Nanobody Variants Against a Bacterial Plasmid Stabilization Protein

The target is a bacterial plasmid stabilization protein: MKVFLSELAETKLLKLSNFLLENWNLKVRNDFIKKLTSKIDQISEQPESCPQSSEFNGLFKCVVTKQTTFYYRINPDRNEIEIITVFDTRQNPNKLEKDIK

The starting nanobody, numbered sequentially along its chain, is: QVQLVESGGGLVQAGGSLRLSCAASGFTFLYLMMGWYRQAPGKQRELVAAIYLGGGTDYADFVEGRFTISRGNAKNTVYLQMNSLSVEDTAVYYCATMGVNRGREIKTYWGQGTQVTVSS

The predicted pose of the binder on its target:
């Protein structure tokens, strides 16, 4: 199944990558990127492999690291996955509802 | 479309060296990871080395300091310097990249592979 980033998710991914570099060492950022790429491959092959979100109906919640989760939607008619947002508790834990809605 | 062109494989004696090259061409605005995988006959494909966005590197344990991954000046080229090769390094080596294209699709692209054969 094809995997796409929403405009919001793309923006957040770039910001998160820069935030990790500026506030953490290169190893922390590389670990995040490695785990992210692994999770994207996983959902591309098994779209329902991450749990459904209990907070947001119709979304799946994929934990990348202890601090970083992404939320995605499956569009079965188009055989596509859309990553709606990337959330990191180290930045702002209260913004998630704004991203979804 | 992204295309990956590998070169530098071949036959080498044990203890020798090879330098693999992979050039990515086509359209993408972001490479999250570029790397090398290998597959020996009857075995699963395994990671050898990766270089991530921002320059960080990762190596499989079996590399034991013998291989070095690096990026070329063009940023879309990756190299694997392979030193102190042994027969157990005999495999097809694949270049791979995960990138984000103009349509915001995240996709892993694979090269066709280059054979490395180490003779004793």
């Amino acid at each position: 199944m094809k995997v796409f980033l929403s405009e919001l998710a793309e923006t957040k991914l770039l910001k998160l990558s820069n935030f990790l570099l500026e506030n953490w060492n290169l190893k922390v950022r590389n670990d995040f990127i490695k785990k992210l790429t692994s999770k994207i491959d996983q959902i591309s092959e098994q779209p329902e492999s991450c749990p459904q979100s209990s907070e947001f109906n119709g979304l799946f919640k994929c934990v990348v690291t202890k601090q970083t989760t992404f939320y995605y939607r499956i569009n079965p008619d188009r055989n596509e996955i859309e990553i709606i947002t990337v959330f990191d508790t180290r930045q702002n834990p209260n913004k998630l509802e704004k991203d979804i809605k | 479309q992204v295309q990956l062109v590998e070169s530098g494989g071949g036959l080498v004696q044990a203890g020798g060296s090879l330098r693999l090259s992979c050039a990515a061409s086509g359209f993408t605005f972001l490479y999250l990871m570029m790397g090398w995988y290998r597959q020996a006959p009857g075995k699963q494909r395994e990671l050898v080395a990766a270089i991530y966005l921002g320059g960080g590197t990762d190596y499989a344990d079996f590399v034991e300091g013998r291989f070095t991954i690096s990026r070329g000046n063009a940023k879309n080229t990756v190299y694997l310097q392979m030193n102190s090769l042994s027969v157990e390094d005999t495999a097809v080596y694949y270049c791979a990249t995960m990138g984000v294209n103009r349509g915001r699709e995240i996709k892993t692209y694979w090269g066709q592979g280059t054979q490395v054969t180490v003779s004793s």

All structures and binding outcomes here are computed predictions, not measurements.

1. G54E, in the binder's CDR2, is predicted to be neutral. The backbone of Gly54 hydrogen-bonds to target Arg29, whereas the glutamate only grazes target Asn18, Leu21 and Arg29. Binder Ile106 gains contact with target Val3, but binder Phe29, Leu32 and Tyr52 lose their packing against target Glu10, Thr37 and Lys34, respectively. These changes bring no net benefit, and the starting design remains the parent.

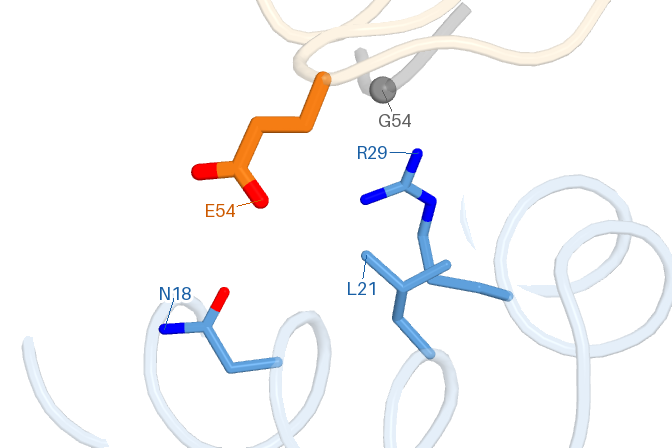
G54E with target Asn18, Leu21 and Arg29, showing the old side chain in gray, the new one in orange and the target's residues in blue. Only one of the repeated predictions is pictured each time, with dashes for its possible hydrogen bonds; a bond that most other predictions lack is treated as absent in the text.

2. With M98F, in CDR3, the modelled interface improves. The methionine rests against Thr37 and Ile40 on a target helix, and the phenylalanine keeps both while reaching Leu36 as well. A rigid, nonpolar ring probably covers this patch more fully than a flexible chain does. Elsewhere, binder Ile106 picks up target Val3, while binder Phe29 and Leu32 give up target Glu10 and Thr37. This variant becomes the parent.

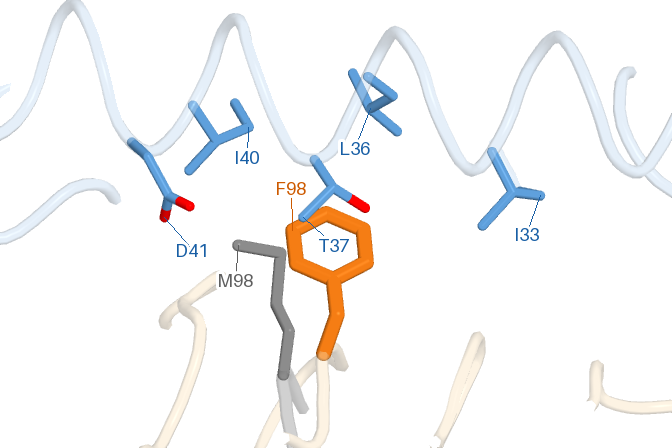
M98F with target Ile33, Leu36, Thr37, Ile40 and Asp41.

3. L30E, in CDR1, leaves predicted affinity essentially unchanged. In the parent, Leu30 only brushes target Leu14, and the glutamate finds no lasting partner. The position appears peripheral enough to accept a charge in place of a hydrocarbon. The mutation is not kept.

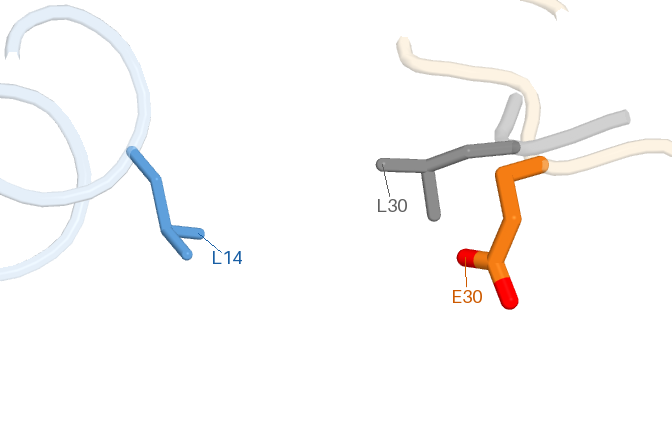
L30E with target Leu14.

4. V100I, in CDR3, is predicted to be beneficial. Both side chains lie against Leu5 on a target strand, so no new partner accounts for the gain. Isoleucine retains valine's β-branch and adds one carbon, which may fill the space beside this leucine more snugly. The mutation joins M98F in the parent.

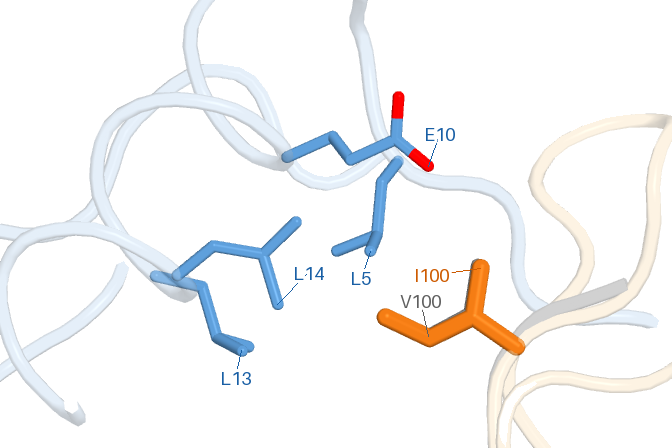
V100I with target Leu5, Glu10, Leu13 and Leu14.

5. With Y52I, in CDR2, predicted affinity decreases. The tyrosine lies against target Asn30 and Ile33, and the isoleucine touches these and Arg29 too. Binder Met33 and Asp58 also gain packing against target Thr37 and Lys34, yet the backbone hydrogen bond from binder Gly55 to target Asn30 disappears. The aromatic ring may hold the loop in a way that the added contacts cannot replace. Tyr52 stays.

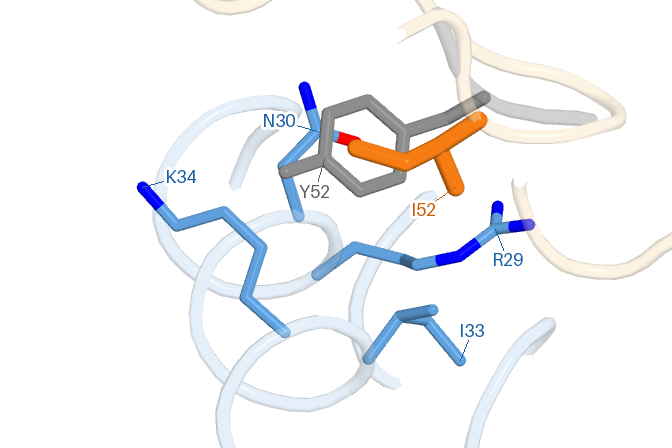
Y52I with target Arg29, Asn30, Ile33 and Lys34.

6. F98W, in CDR3, is predicted to be strongly deleterious. Tryptophan meets the same target residues as phenylalanine, namely Leu36, Thr37 and Ile40, so the contacts alone do not explain the loss. The larger indole, with its polar NH, may be a poor match for a site that suits a plain phenyl ring. The parent keeps Phe98.

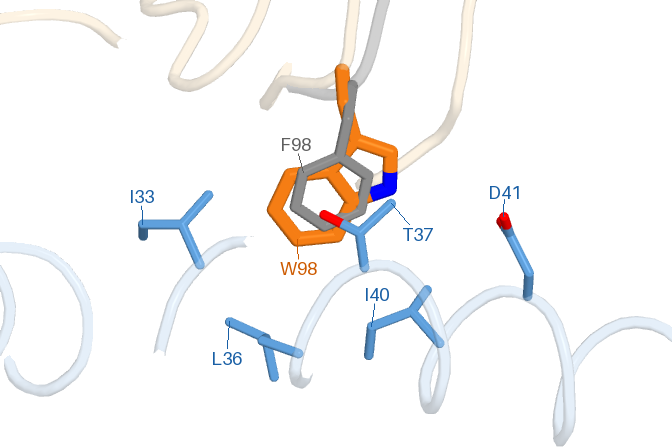
F98W with target Ile33, Leu36, Thr37, Ile40 and Asp41.

7. When G55D is introduced into CDR2, the modelled interface deteriorates. Gly55 forms a backbone hydrogen bond with target Asn30, whereas the aspartate makes no persistent contact with the target. Glycine allows backbone angles that are costly for other residues, and the loop may need that freedom to make the bond. The variant is set aside.

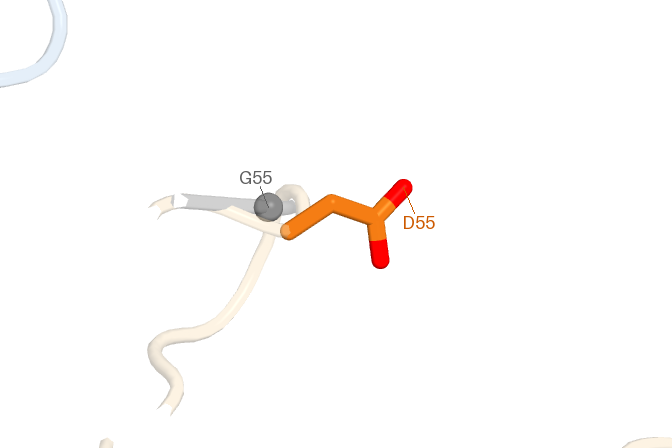
G55D, with no target residue near enough to be drawn.

8. Y52T, in CDR2, makes predicted affinity decrease sharply. The threonine hydrogen-bonds to target Arg29 and Asn30 and still lies against the latter, but it lacks tyrosine's contact with target Ile33. Binder Met33 now touches that isoleucine, while the bond between binder Gly55 and target Asn30 is again lost. New polar contacts from a short side chain seem a poor substitute for the ring's broad surface. The parent is unchanged.

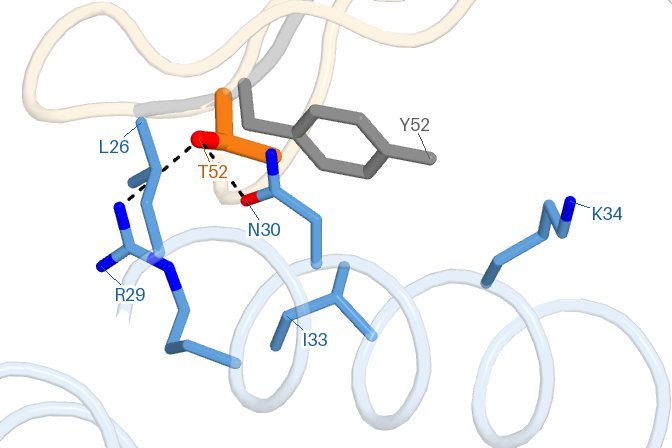
Y52T with target Leu26, Arg29, Asn30, Ile33 and Lys34.

9. With M33R, in CDR1, predicted affinity increases. The methionine only skims target Ile33, Lys34 and Thr37, whereas the arginine settles against Ile33 and Lys34. No salt bridge appears, and the neighbouring lysine is itself positive, so the gain probably comes from the long side chain's packing more than from charge pairing. The mutation is carried forward, making the parent M33R + M98F + V100I.

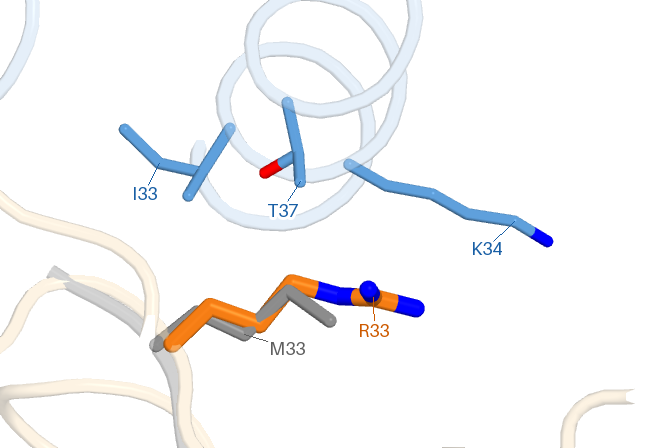
M33R with target Ile33, Lys34 and Thr37.

10. G55D, now made in the parent carrying Arg33, is predicted to be deleterious. As before, the backbone bond to target Asn30 goes and the aspartate offers no stable contact in return. Binder Tyr52 also loses its packing against target Lys34. The same result in two backgrounds suggests a local requirement of CDR2, and Gly55 is retained.

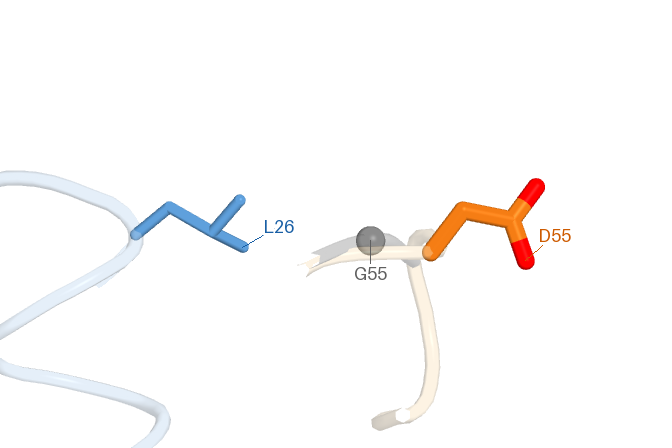
G55D with target Leu26.

11. When Y52I is made in this newer parent, the modelled interface deteriorates markedly. Here the tyrosine spans target Asn30, Ile33 and Lys34, and isoleucine keeps only the first two. Binder Leu32 parts from target Ile33, binder Arg33 from target Lys34, and binder Gly55 from target Asn30. A new salt bridge between binder Asp58 and target Lys34 does not compensate. The tyrosine, which is kept, appears to support contacts in both CDR1 and CDR2.

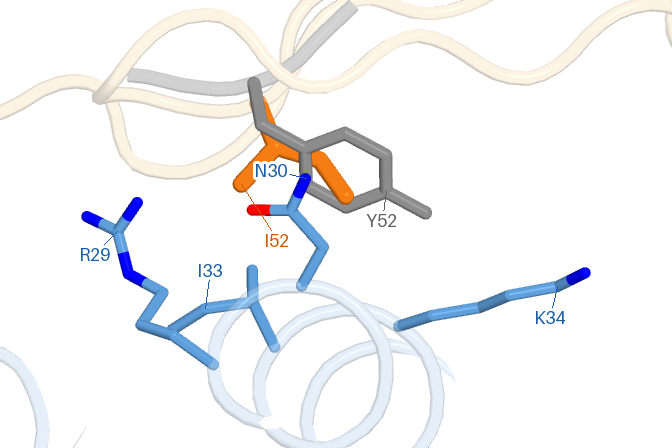
Y52I with target Arg29, Asn30, Ile33 and Lys34.

12. L53V, in CDR2, is predicted to be neutral. Leucine and valine both hydrogen-bond to target Arg29 through the backbone, which probably explains why shortening the side chain matters so little. The parent retains Leu53.

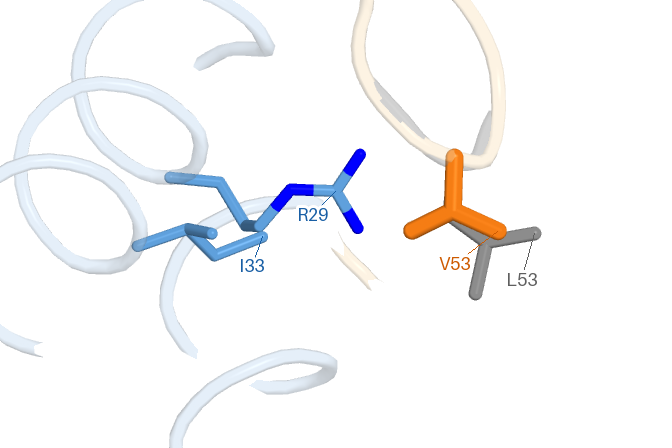
L53V with target Arg29 and Ile33.

13. With D58N, in CDR2, predicted affinity decreases steeply. Both residues make only glancing contact with target Lys34, but the nanobody shifts on the target. Binder Arg33 loses target Ile33 and Lys34, and binder Gly55 loses its bond to target Asn30. Because asparagine is close to aspartate in size, the missing negative charge is a likely cause: it may help steady the pose near the positive lysine and arginine. Asp58 stays.

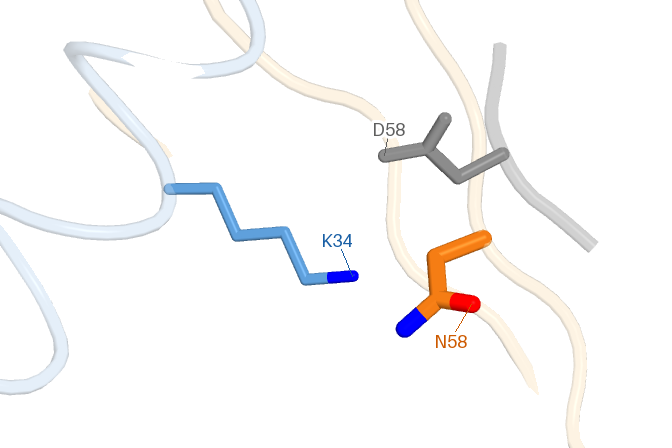
D58N with target Lys34.

14. R104Y, in CDR3, is predicted to be severely deleterious. Arg104 hydrogen-bonds to the backbone of target Leu5, including through its own main chain, lies against target Leu5, Glu7 and Glu10, and forms a salt bridge with Glu7. With tyrosine, the complex cannot be modelled reliably, so no new contacts can be described. A neutral ring presumably cannot replace a long, positive side chain at this acidic patch. The mutation is dropped.

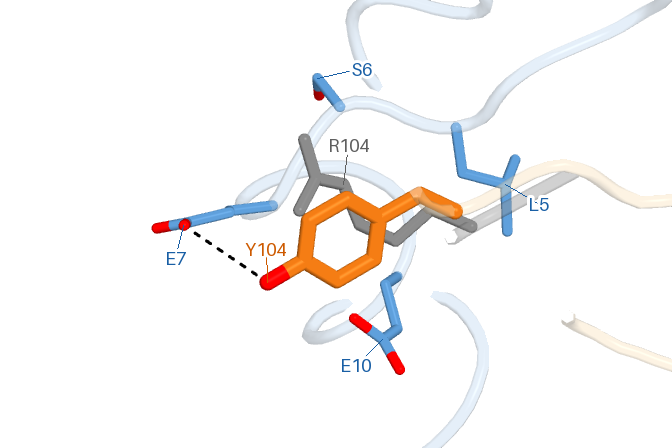
R104Y with target Leu5, Ser6, Glu7 and Glu10.

15. With R33Y, in CDR1, the modelled interface deteriorates greatly. The tyrosine rests on target Thr37 instead of arginine's partners, Ile33 and Lys34, while binder Leu30 gains contact with target Leu14. Since methionine also fares worse than arginine, the position seems to reward the reach to engage those two helix residues more than bulk or hydrophobicity. The parent keeps Arg33.

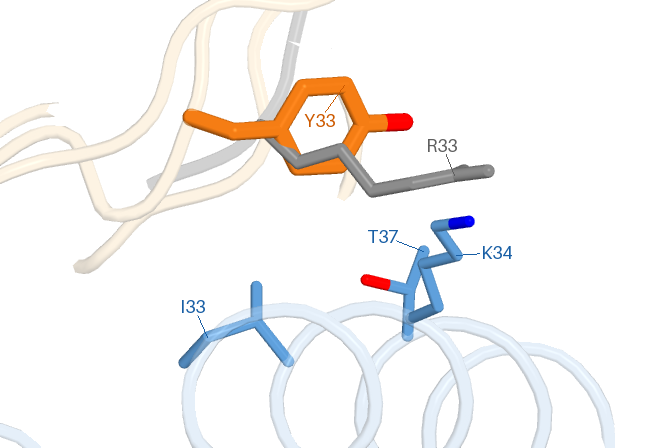
R33Y with target Ile33, Lys34 and Thr37.

16. F98H, in CDR3, brings a large decrease in predicted affinity. Phenylalanine covers target Leu36, Thr37 and Ile40, but the histidine variant has no dependable placement on the target. Imidazole is smaller and more polar, and probably suits this mostly nonpolar patch badly. Taken with methionine and tryptophan, this suggests that both shape and hydrophobicity matter. Phe98 remains.

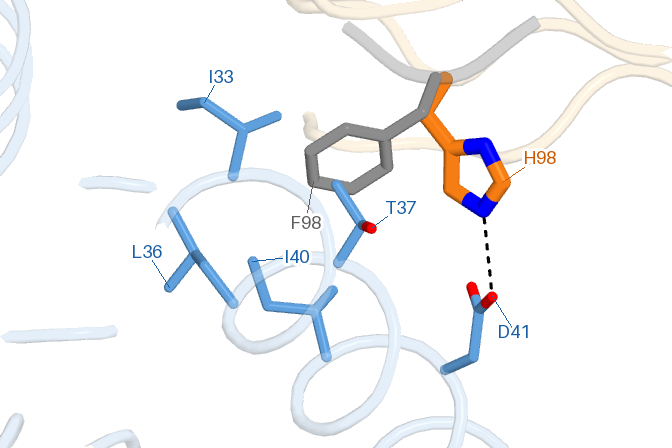
F98H with target Ile33, Leu36, Thr37, Ile40 and Asp41.

17. G55F, in CDR2, is predicted to be highly deleterious. The phenylalanine reaches target Leu21 and Leu26 but forfeits glycine's backbone bond to target Asn30. Binder Leu32 and Arg33 also lose target Ile33 and Lys34, respectively. As both an acidic and an aromatic replacement do harm, glycine's small size or flexibility probably matters more than the added hydrophobic contact. The variant is not adopted.

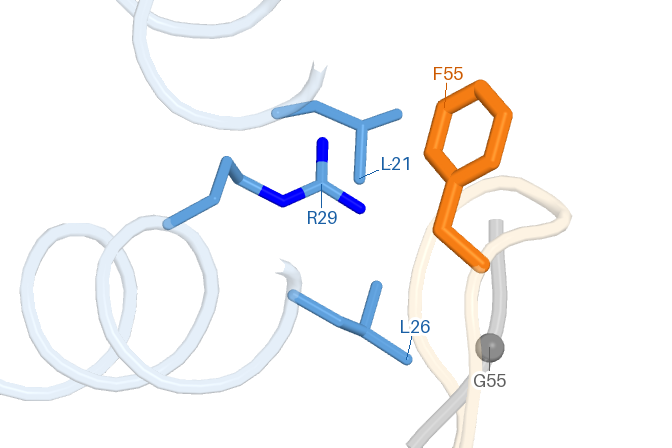
G55F with target Leu21, Leu26 and Arg29.

The best design overall is M33R + M98F + V100I, whose interface is confidently modelled and predicted to be far better than that of the starting nanobody: QVQLVESGGGLVQAGGSLRLSCAASGFTFLYLRMGWYRQAPGKQRELVAAIYLGGGTDYADFVEGRFTISRGNAKNTVYLQMNSLSVEDTAVYYCATFGINRGREIKTYWGQGTQVTVSS

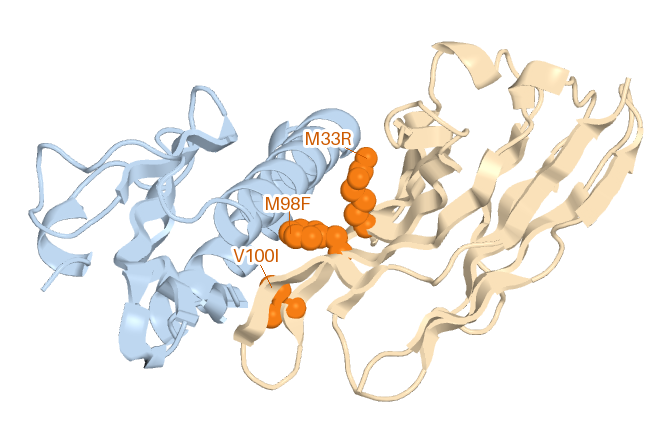
The whole final complex, with the target in pale blue, the binder in pale orange and the side chains that differ from the start as orange spheres.

The predictions favor a binder whose CDR3 joins the target's N-terminal strand to the neighbouring helical surface. A phenyl ring at binder position 98 covers target Leu36, Thr37 and Ile40, and isoleucine at 100 suits target Leu5. Arginine at 104 combines backbone pairing to target Leu5 with a salt bridge to Glu7. Other CDR3 contacts are modelled but untested by mutation: binder Glu105 lies against target Lys2 and Phe4, binder Ile106 pairs with the backbone of target Val3 while touching Val3, Leu5 and Ile40, and binder Thr108 hydrogen-bonds to target Asp41.

Along the target helix from Arg29 to Lys34, the predictions favor a long arginine at binder position 33, an aromatic tyrosine at 52, glycine at 55 and a negatively charged aspartate at 58, with binder Leu32 adding contact to target Ile33. Binder positions 30, 53 and 54 each tolerate the one replacement tried, without benefit. The changes to avoid, as modelled, are a larger or more polar ring at 98, tyrosine in place of arginine at 33 or 104, a small branched residue at 52, a side chain at 55 and loss of the charge at 58. New contacts seem to be worth little when they cost CDR2 its backbone hydrogen bond to target Asn30.